# Side-chain changes in a minibinder against a cupin barrel protein

The binder covers a largely hydrophobic sheet face and an adjoining strand edge on its target, a Cupin 2 conserved barrel domain-containing protein from Mesangiospermae. The 64-residue starting design pairs a strand with that edge, lays two helices against the sheet and trails a C-terminal loop alongside. All structures and effects on binding come from a prediction model, not from laboratory measurement.

Target sequence: MKEVEVWLQTFGPDQKTPIHRHSCEEFFVVLKGKGTLLLGSSSLKYPGEPQEIPIFQNSTFSVRGNDPHQVWNSDEHEDLQVLVTISHPPVKIFIYNDWSMPHTAAKLKFPSYWDEDCLPAPKDEL

Starting binder, the first running best: GPPILANVPEQLYRQLQQDPEIRRIAERIVRMYLLIFLGVKEKDVEKITVDFKANPNLPWNRKH

Folding the sequences together gives this model.
């Protein structure tokens, strides 16, 4: 049986994921709000100046495996909320301090550590 | 075709049971994943059953 995960993610104003990569693919839909998807290069030595792509309600986008990326609620007022399908539970996630950090220097984290860093007790927002 | 098991946080699972529109959206994004990353043909993707399973180890809402 093929398995995936579907996550709900909520970002308050100016909140963002770390700059990160993992081998699993992701597909997103924006449920509410607006923000910015940042995409770095996986084919150079480091991610580089990211592409900044506006995202908004009903936007859909995909992230290929190993592409450095960050989701940012760049709005000052509203929450950004997304659903994401993740191809398989990430075994390893690599965190960058910035877009100029070499891929080989990115710091390995496991999914449970990620969840601990990201999850205060949630508010029901659907 | 074989079913897809979508593991979700328990609270999202409850919302999927309570809100048909959210359930429809969640099924759609799983089917879009199959189209884009697994190369499932558009005609075949509608025949794939998406089964949701609550996973208590997944957090309710990932905030950043």
């Amino acid at each position: 049986m093929k398995e995936v995960e579907v996550w709900l993610q909520t970002f308050g104003p100016d909140q963002k994921t770390p700059i990160h990569r993992h081998s699993c693919e992701e597909f997103f839909v924006v449920l509410k709000g607006k923000g910015t998807l940042l995409l770095g290069s996986s084919s150079l030595k480091y991610p580089g100046e990211p592409q900044e792509i506006p995202i908004f309600q009903n936007s859909t986008f995909s992230v290929r495996g190993n592409d450095p990326h960050q989701v940012w609620n760049s709005d000052e007022h509203e929450d950004l909320q997304v659903l994401v399908t993740i191809s398989h539970p990430p075994v390893k996630i690599f965190i960058y301090n910035d877009w100029s950090m070499p891929h080989t220097a990115a710091k390995l984290k496991f999914p449970s550590y990620w969840d601990e860093d990201c999850l205060p007790a949630p508010k029901d927002e659907l | 075709g074989p079913p897809i098991l979508a593991n979700v946080p328990e609270q999202l699972y409850r919302q999927l049971q309570q809100d048909p529109e959210i359930r429809r959206i969640a099924e759609r994004i799983v089917r879009m994943y199959l189209l884009i990353f697994l190369g499932v043909k558009e005609k075949d993707v509608e025949k794939i059953t998406v089964d949701f399973k609550a996973n208590p180890n997944l957090p309710w809402n990932r905030k950043h």

Step 1. The binder carrying I36L and H64V is predicted to match the starting design, which stays the running best. On the second helix, leucine covers target F27 as isoleucine does. In the tail, valine gives up histidine's contacts with target F11, Q15 and C118 and only grazes target T10 and G12.

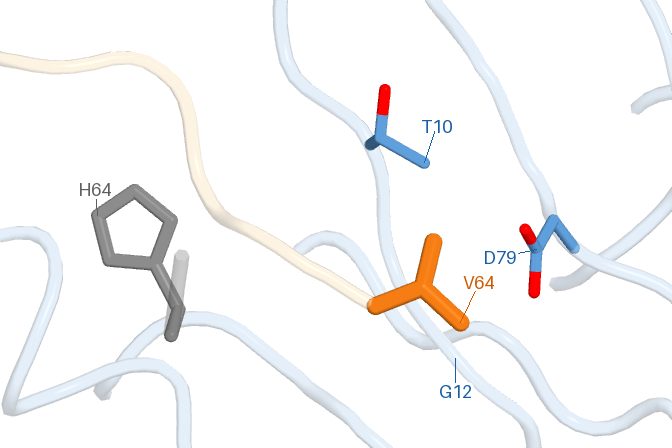
H64V near target T10 and G12, with the old binder laid onto the new pose, the old side chain gray, the new one orange and target residues blue. Only one of the repeated predictions is pictured each time, with dashes for its possible hydrogen bonds; only those that persist from model to model count as bonds in the text.

Step 2. I29A: a far better predicted binder, and the new running best. Isoleucine reaches from the second helix to target F27, V29, L83 and V84, while alanine touches only F27. Binder I25 now meets target V29, and binder Y33 meets target E25 and F27, suggesting that isoleucine keeps the helix from settling.

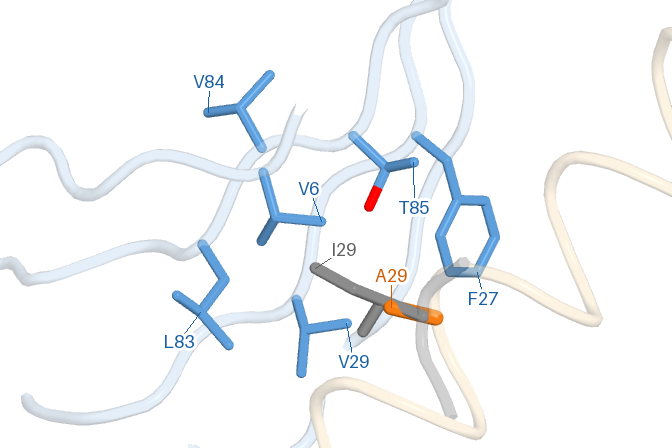
I29A among target F27, V29, L83 and V84.

Step 3. Following N61Q, computed binding is essentially unaltered, and the change is dropped. The longer amide still rests on target L8 but loses the hydrogen bonds to target T10, so these tail bonds seem to contribute little.

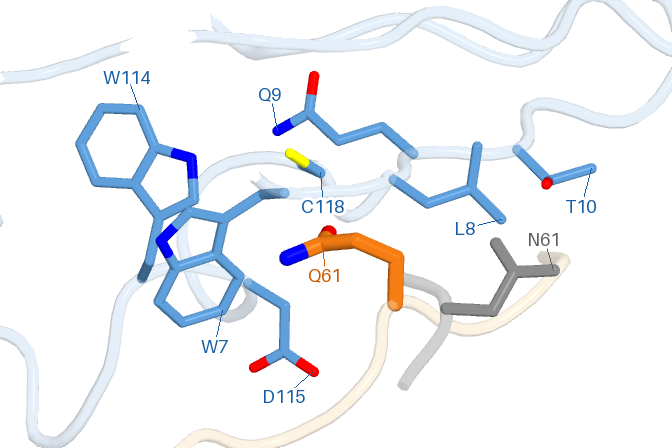
N61Q beside target L8, Q9 and T10.

Step 4. Once V30L and H64S are made, the binder is expected to hold far more loosely, and neither is kept. On the second helix, leucine adds target V6 and T85 to valine's contact with target V4, while binder Y33 loses V4. Serine gives up the tail's contacts with target T10, F11 and L119. Crowding under the helix is plausible, but the two effects cannot be separated.

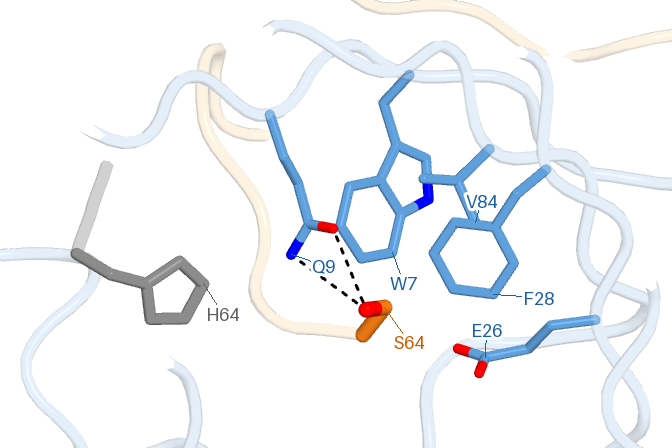
H64S with target W7, Q9 and F28, the old binder laid onto the new pose.

Step 5. The variant with A26R and R62Y shows far poorer predicted binding and is set aside. Beforehand, A26 on the second helix just reaches target L83, and R62 lies against target W7, Q9 and W114. The variant cannot be placed reliably, so a penalty for putting a long, charged residue near the hydrophobic sheet is only a guess.

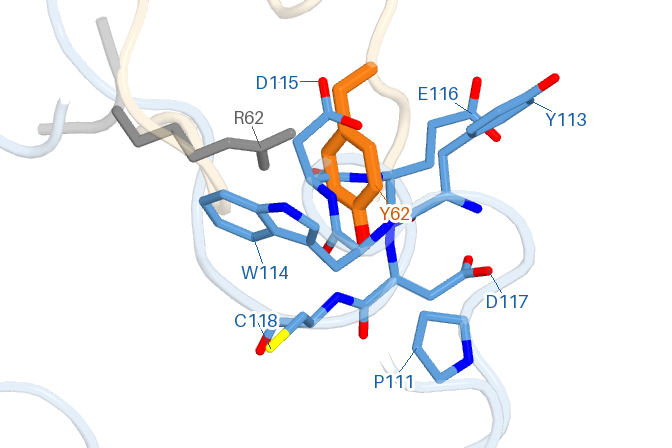
R62Y near target W114 and D115, the variant laid onto the earlier design's pose.

Step 6. With H64Q, the binder is modelled as level with the running best, which stands. Histidine's backbone bond to target T10 and its packing against target F11 and L119 disappear, and glutamine finds no lasting partner. These contacts look dispensable, which casts suspicion on V30L in step 4.

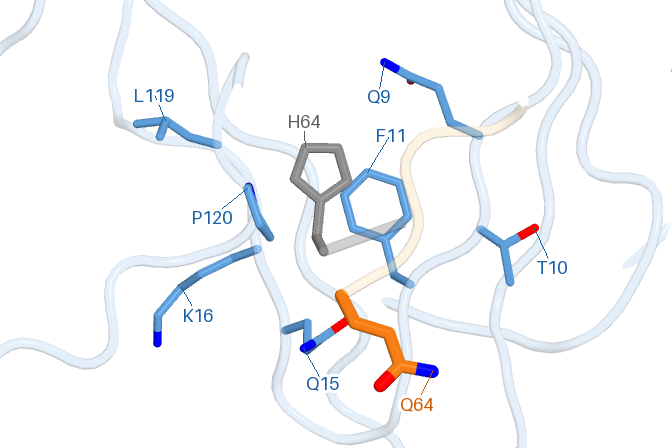
H64Q near target T10, F11 and L119.

Step 7. L34M with N61Y: no real change in predicted binding, and neither is carried forward. Helix position 34 has no stable target contact either way. Tyrosine lies against target W7, Q9 and D115 and pairs its backbone with target L8 and T10, while binder K63 takes over contacts from H64. The tail apparently slides into an equivalent arrangement.

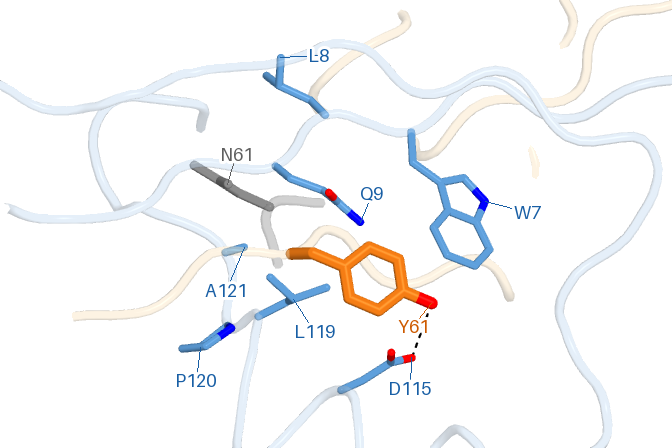
N61Y with target W7, Q9 and D115, the old binder laid onto the new pose.

Step 8. Following A29M and K63G, computed binding is greatly reduced, and both are discarded. Methionine extends beyond target F27 to F28, V29 and L83 through T85, while binder Y33 loses target I86 and a hydrogen bond to target S87. This resembles the crowding inferred for isoleucine, although glycine also removes a salt bridge to target E125.

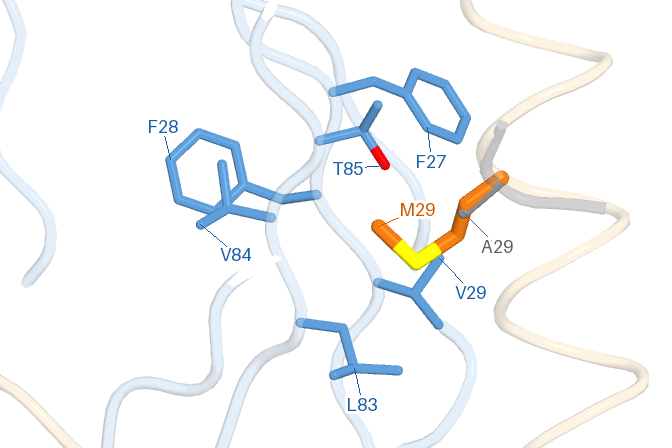
A29M against target F27, V29, L83 and T85.

Step 9. Once L5R and H64T are made, the binder is predicted to bind as before, so the running best stays. On the strand, arginine loses target M1 and a backbone bond to target K2, but forms a salt bridge with target E3 and keeps its pairing with target V4, perhaps an even trade. Threonine leaves the tail's end without a steady partner.

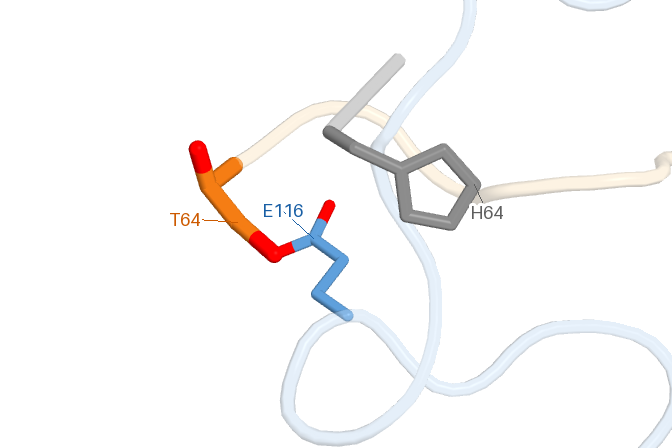
H64T with target E116, the old binder laid onto the new pose.

Step 10. The variant with I4V and V8K shows far poorer modelled binding and is dropped. In the running best, these strand positions rest on target K2 and V6 respectively, but the variant has no trustworthy placement. A charge beside the hydrophobic V6 could be costly, though neither change is tested alone.

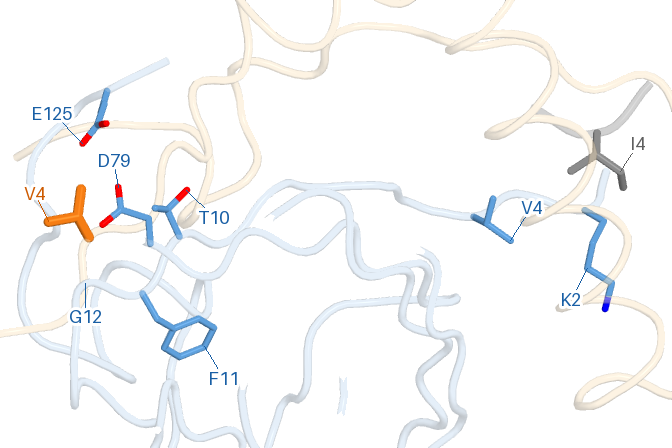
I4V near target K2 and V4, the variant laid onto the earlier design's pose.

Step 11. The binder carrying Y33E and F37S is predicted to underperform the running best and is not kept. On the second helix, glutamate hydrogen-bonds to target T85 and S87 but lacks the ring's packing against target V4, E25 and F27. Serine scarcely replaces phenylalanine's cover of target E25 and S62. Polar contacts seem a poor substitute for the pair's aromatic surface.

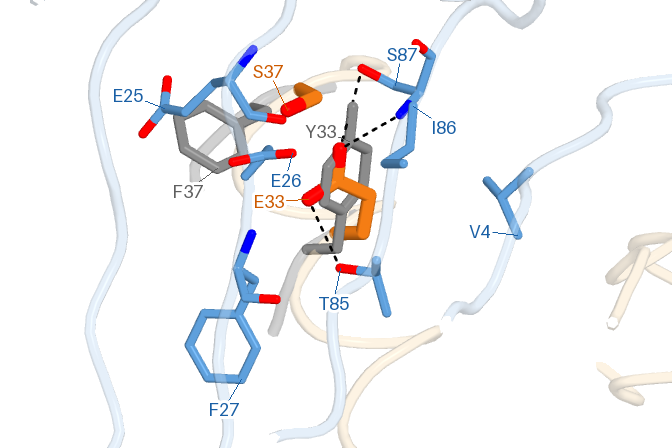
Y33E and F37S near target E25, F27, T85 and S87.

Step 12. I36L with K63F: a better predicted binder, and both enter the running best. Leucine keeps the contact with target F27. Phenylalanine trades the salt bridge to target E125 for packing against target Q9, F11, T17 and W114, with backbone bonds to target T10 and G12. Burying the ring may help, but the pose also shifts and K63F is not isolated.

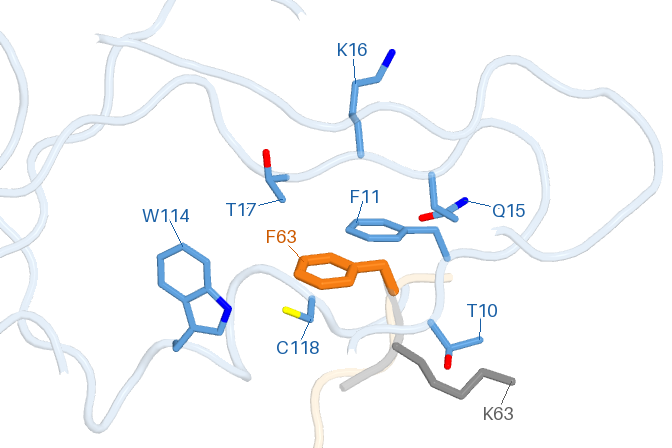
K63F among target F11, T17 and W114.

Step 13. Following I22L and W60A, predicted binding is enhanced, and both are carried forward. Neither old side chain holds the target steadily. Leucine on the second helix now brushes target L31, and alanine in the tail brushes target W7, contacts too slight to explain the gain.

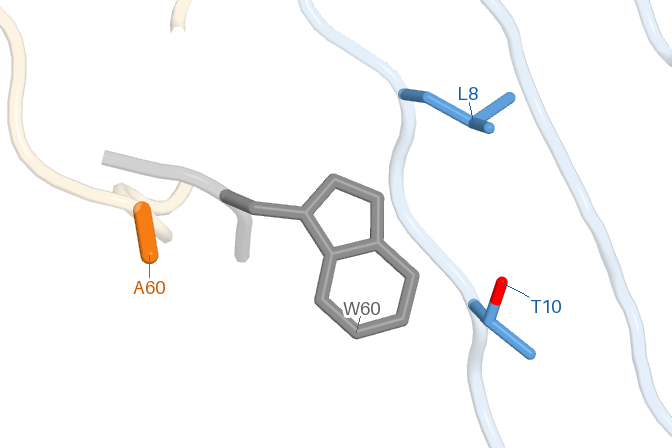
W60A near target L8 and T10.

Step 14. Once L12K and H64R are made, the binder is expected to bind more loosely, and both are dropped. Leucine on the first helix covers target V6, W7 and L8, whereas lysine retains only L8, and binder V8 loses target V6. Position 64 is unengaged either way, so a disturbed hydrophobic cluster is the likelier cause.

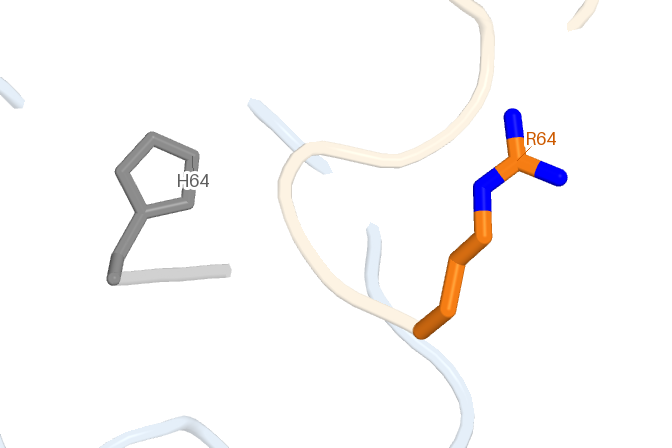
H64R, the old binder laid onto the new pose, with no target residue close enough to draw.

Step 15. The variant with A29I and R62H shows far poorer computed binding and is set aside. Isoleucine again reaches target V29, L83 and V84, while histidine gives up arginine's contact with target W7. The loss mirrors step 2, although R62H may share the blame.

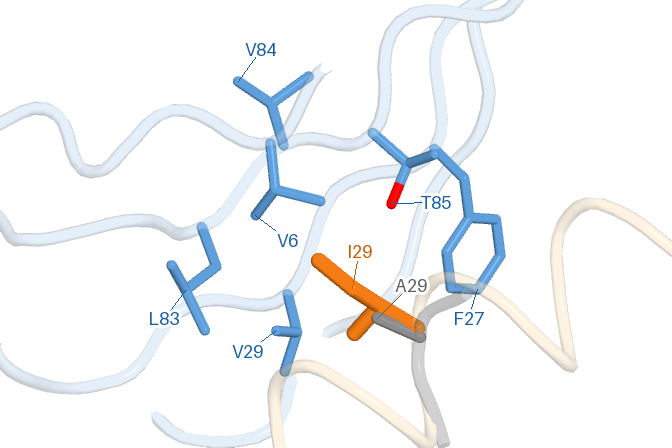
A29I among target F27, V29, L83 and V84.

Step 16. With Y33K and N61F, the binder is predicted to fall far behind the running best, which stands. Lysine forms a salt bridge with target E25 but loses tyrosine's contacts with target V4 and E26. Phenylalanine settles against target W7, Q9 and P111, where asparagine makes little contact. Losing the ring at 33 may outweigh these gains, though the changes are not separated.

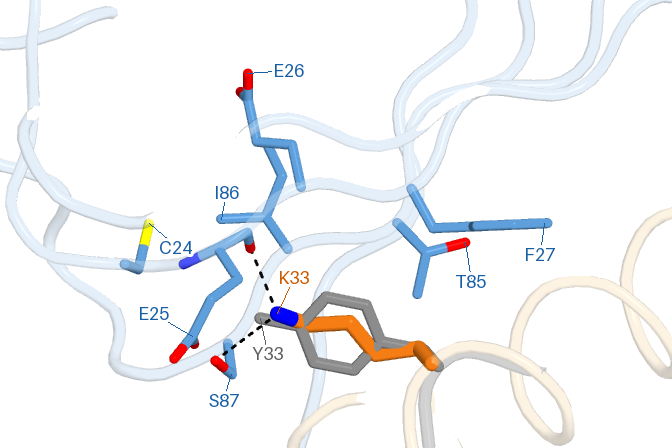
Y33K near target E25, T85, I86 and S87.

Step 17. L5V with N7H: no appreciable change in predicted binding, and neither is kept. Both strand positions preserve their backbone bonds to target V4, and histidine, like asparagine, bonds to target E3 and V6 and touches target H88. The pairing probably matters more here than the exact side chains.

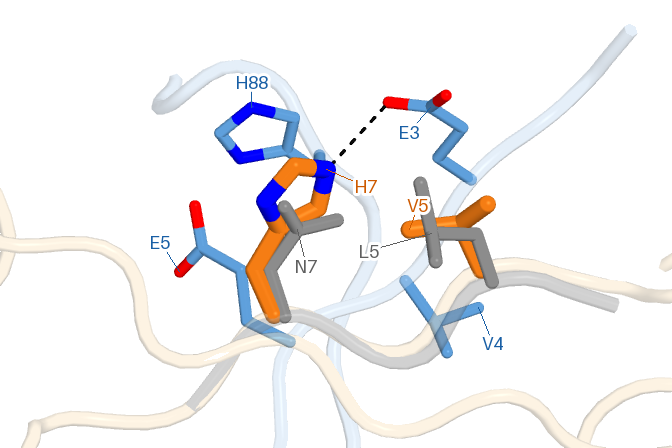
N7H and L5V beside target E3, V4, E5 and H88.

Step 18. Following A29Y, modelled binding is about the same, and alanine stays. Tyrosine keeps target F27 and adds target V29 and T60, without the L83 and V84 contacts that isoleucine and methionine make. The direction a side chain takes here therefore seems to matter more than its size.

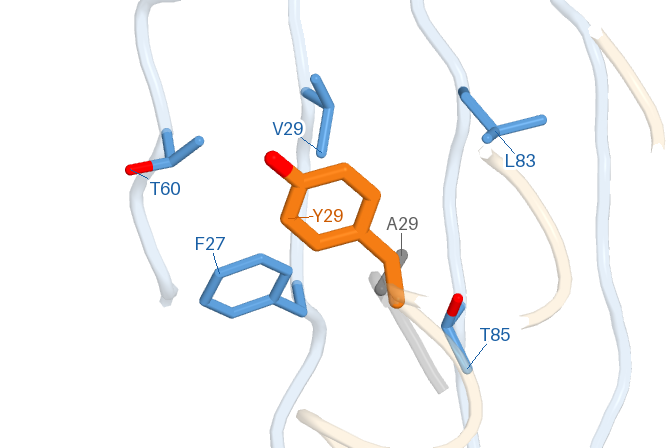
A29Y near target F27, V29 and T60.

The best design overall comes from step 13. It carries I22L, I29A, I36L, W60A and K63F, and is predicted to bind far better than the start, with a confidently modelled interface.

Final binder: GPPILANVPEQLYRQLQQDPELRRIAERAVRMYLLLFLGVKEKDVEKITVDFKANPNLPANRFH

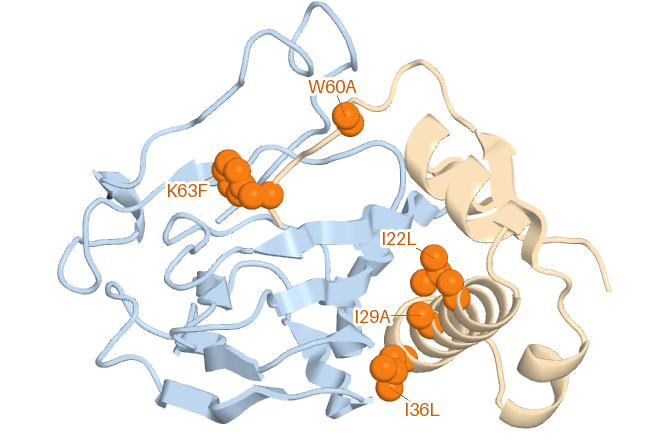
The final complex, with the target pale blue, the binder pale orange and side chains that differ from the start as orange spheres.

The predictions favor a binder strand paired through positions 5 and 7 with target V4 and V6, backed by hydrophobic residues at binder positions 8 and 12. On the second helix, they favor alanine at 29, with tyrosine tolerated, and nonpolar residues at 32 and 36 around target F27. Valine suits position 30, and aromatic rings suit 33 and 37, over target T85 and E25. The tail tolerates several residues at 61 and 64, and in the best design its F63 lies against target T17, P18, H20, I93 and I95.

The clearest thing to avoid is a side chain at 29 that presses toward target L83 and V84. On the weaker evidence of paired changes, the predictions also disfavor extra bulk at 26 or 30, replacing R62, and charged residues at 8, 12 or 33, even where these make new polar bonds.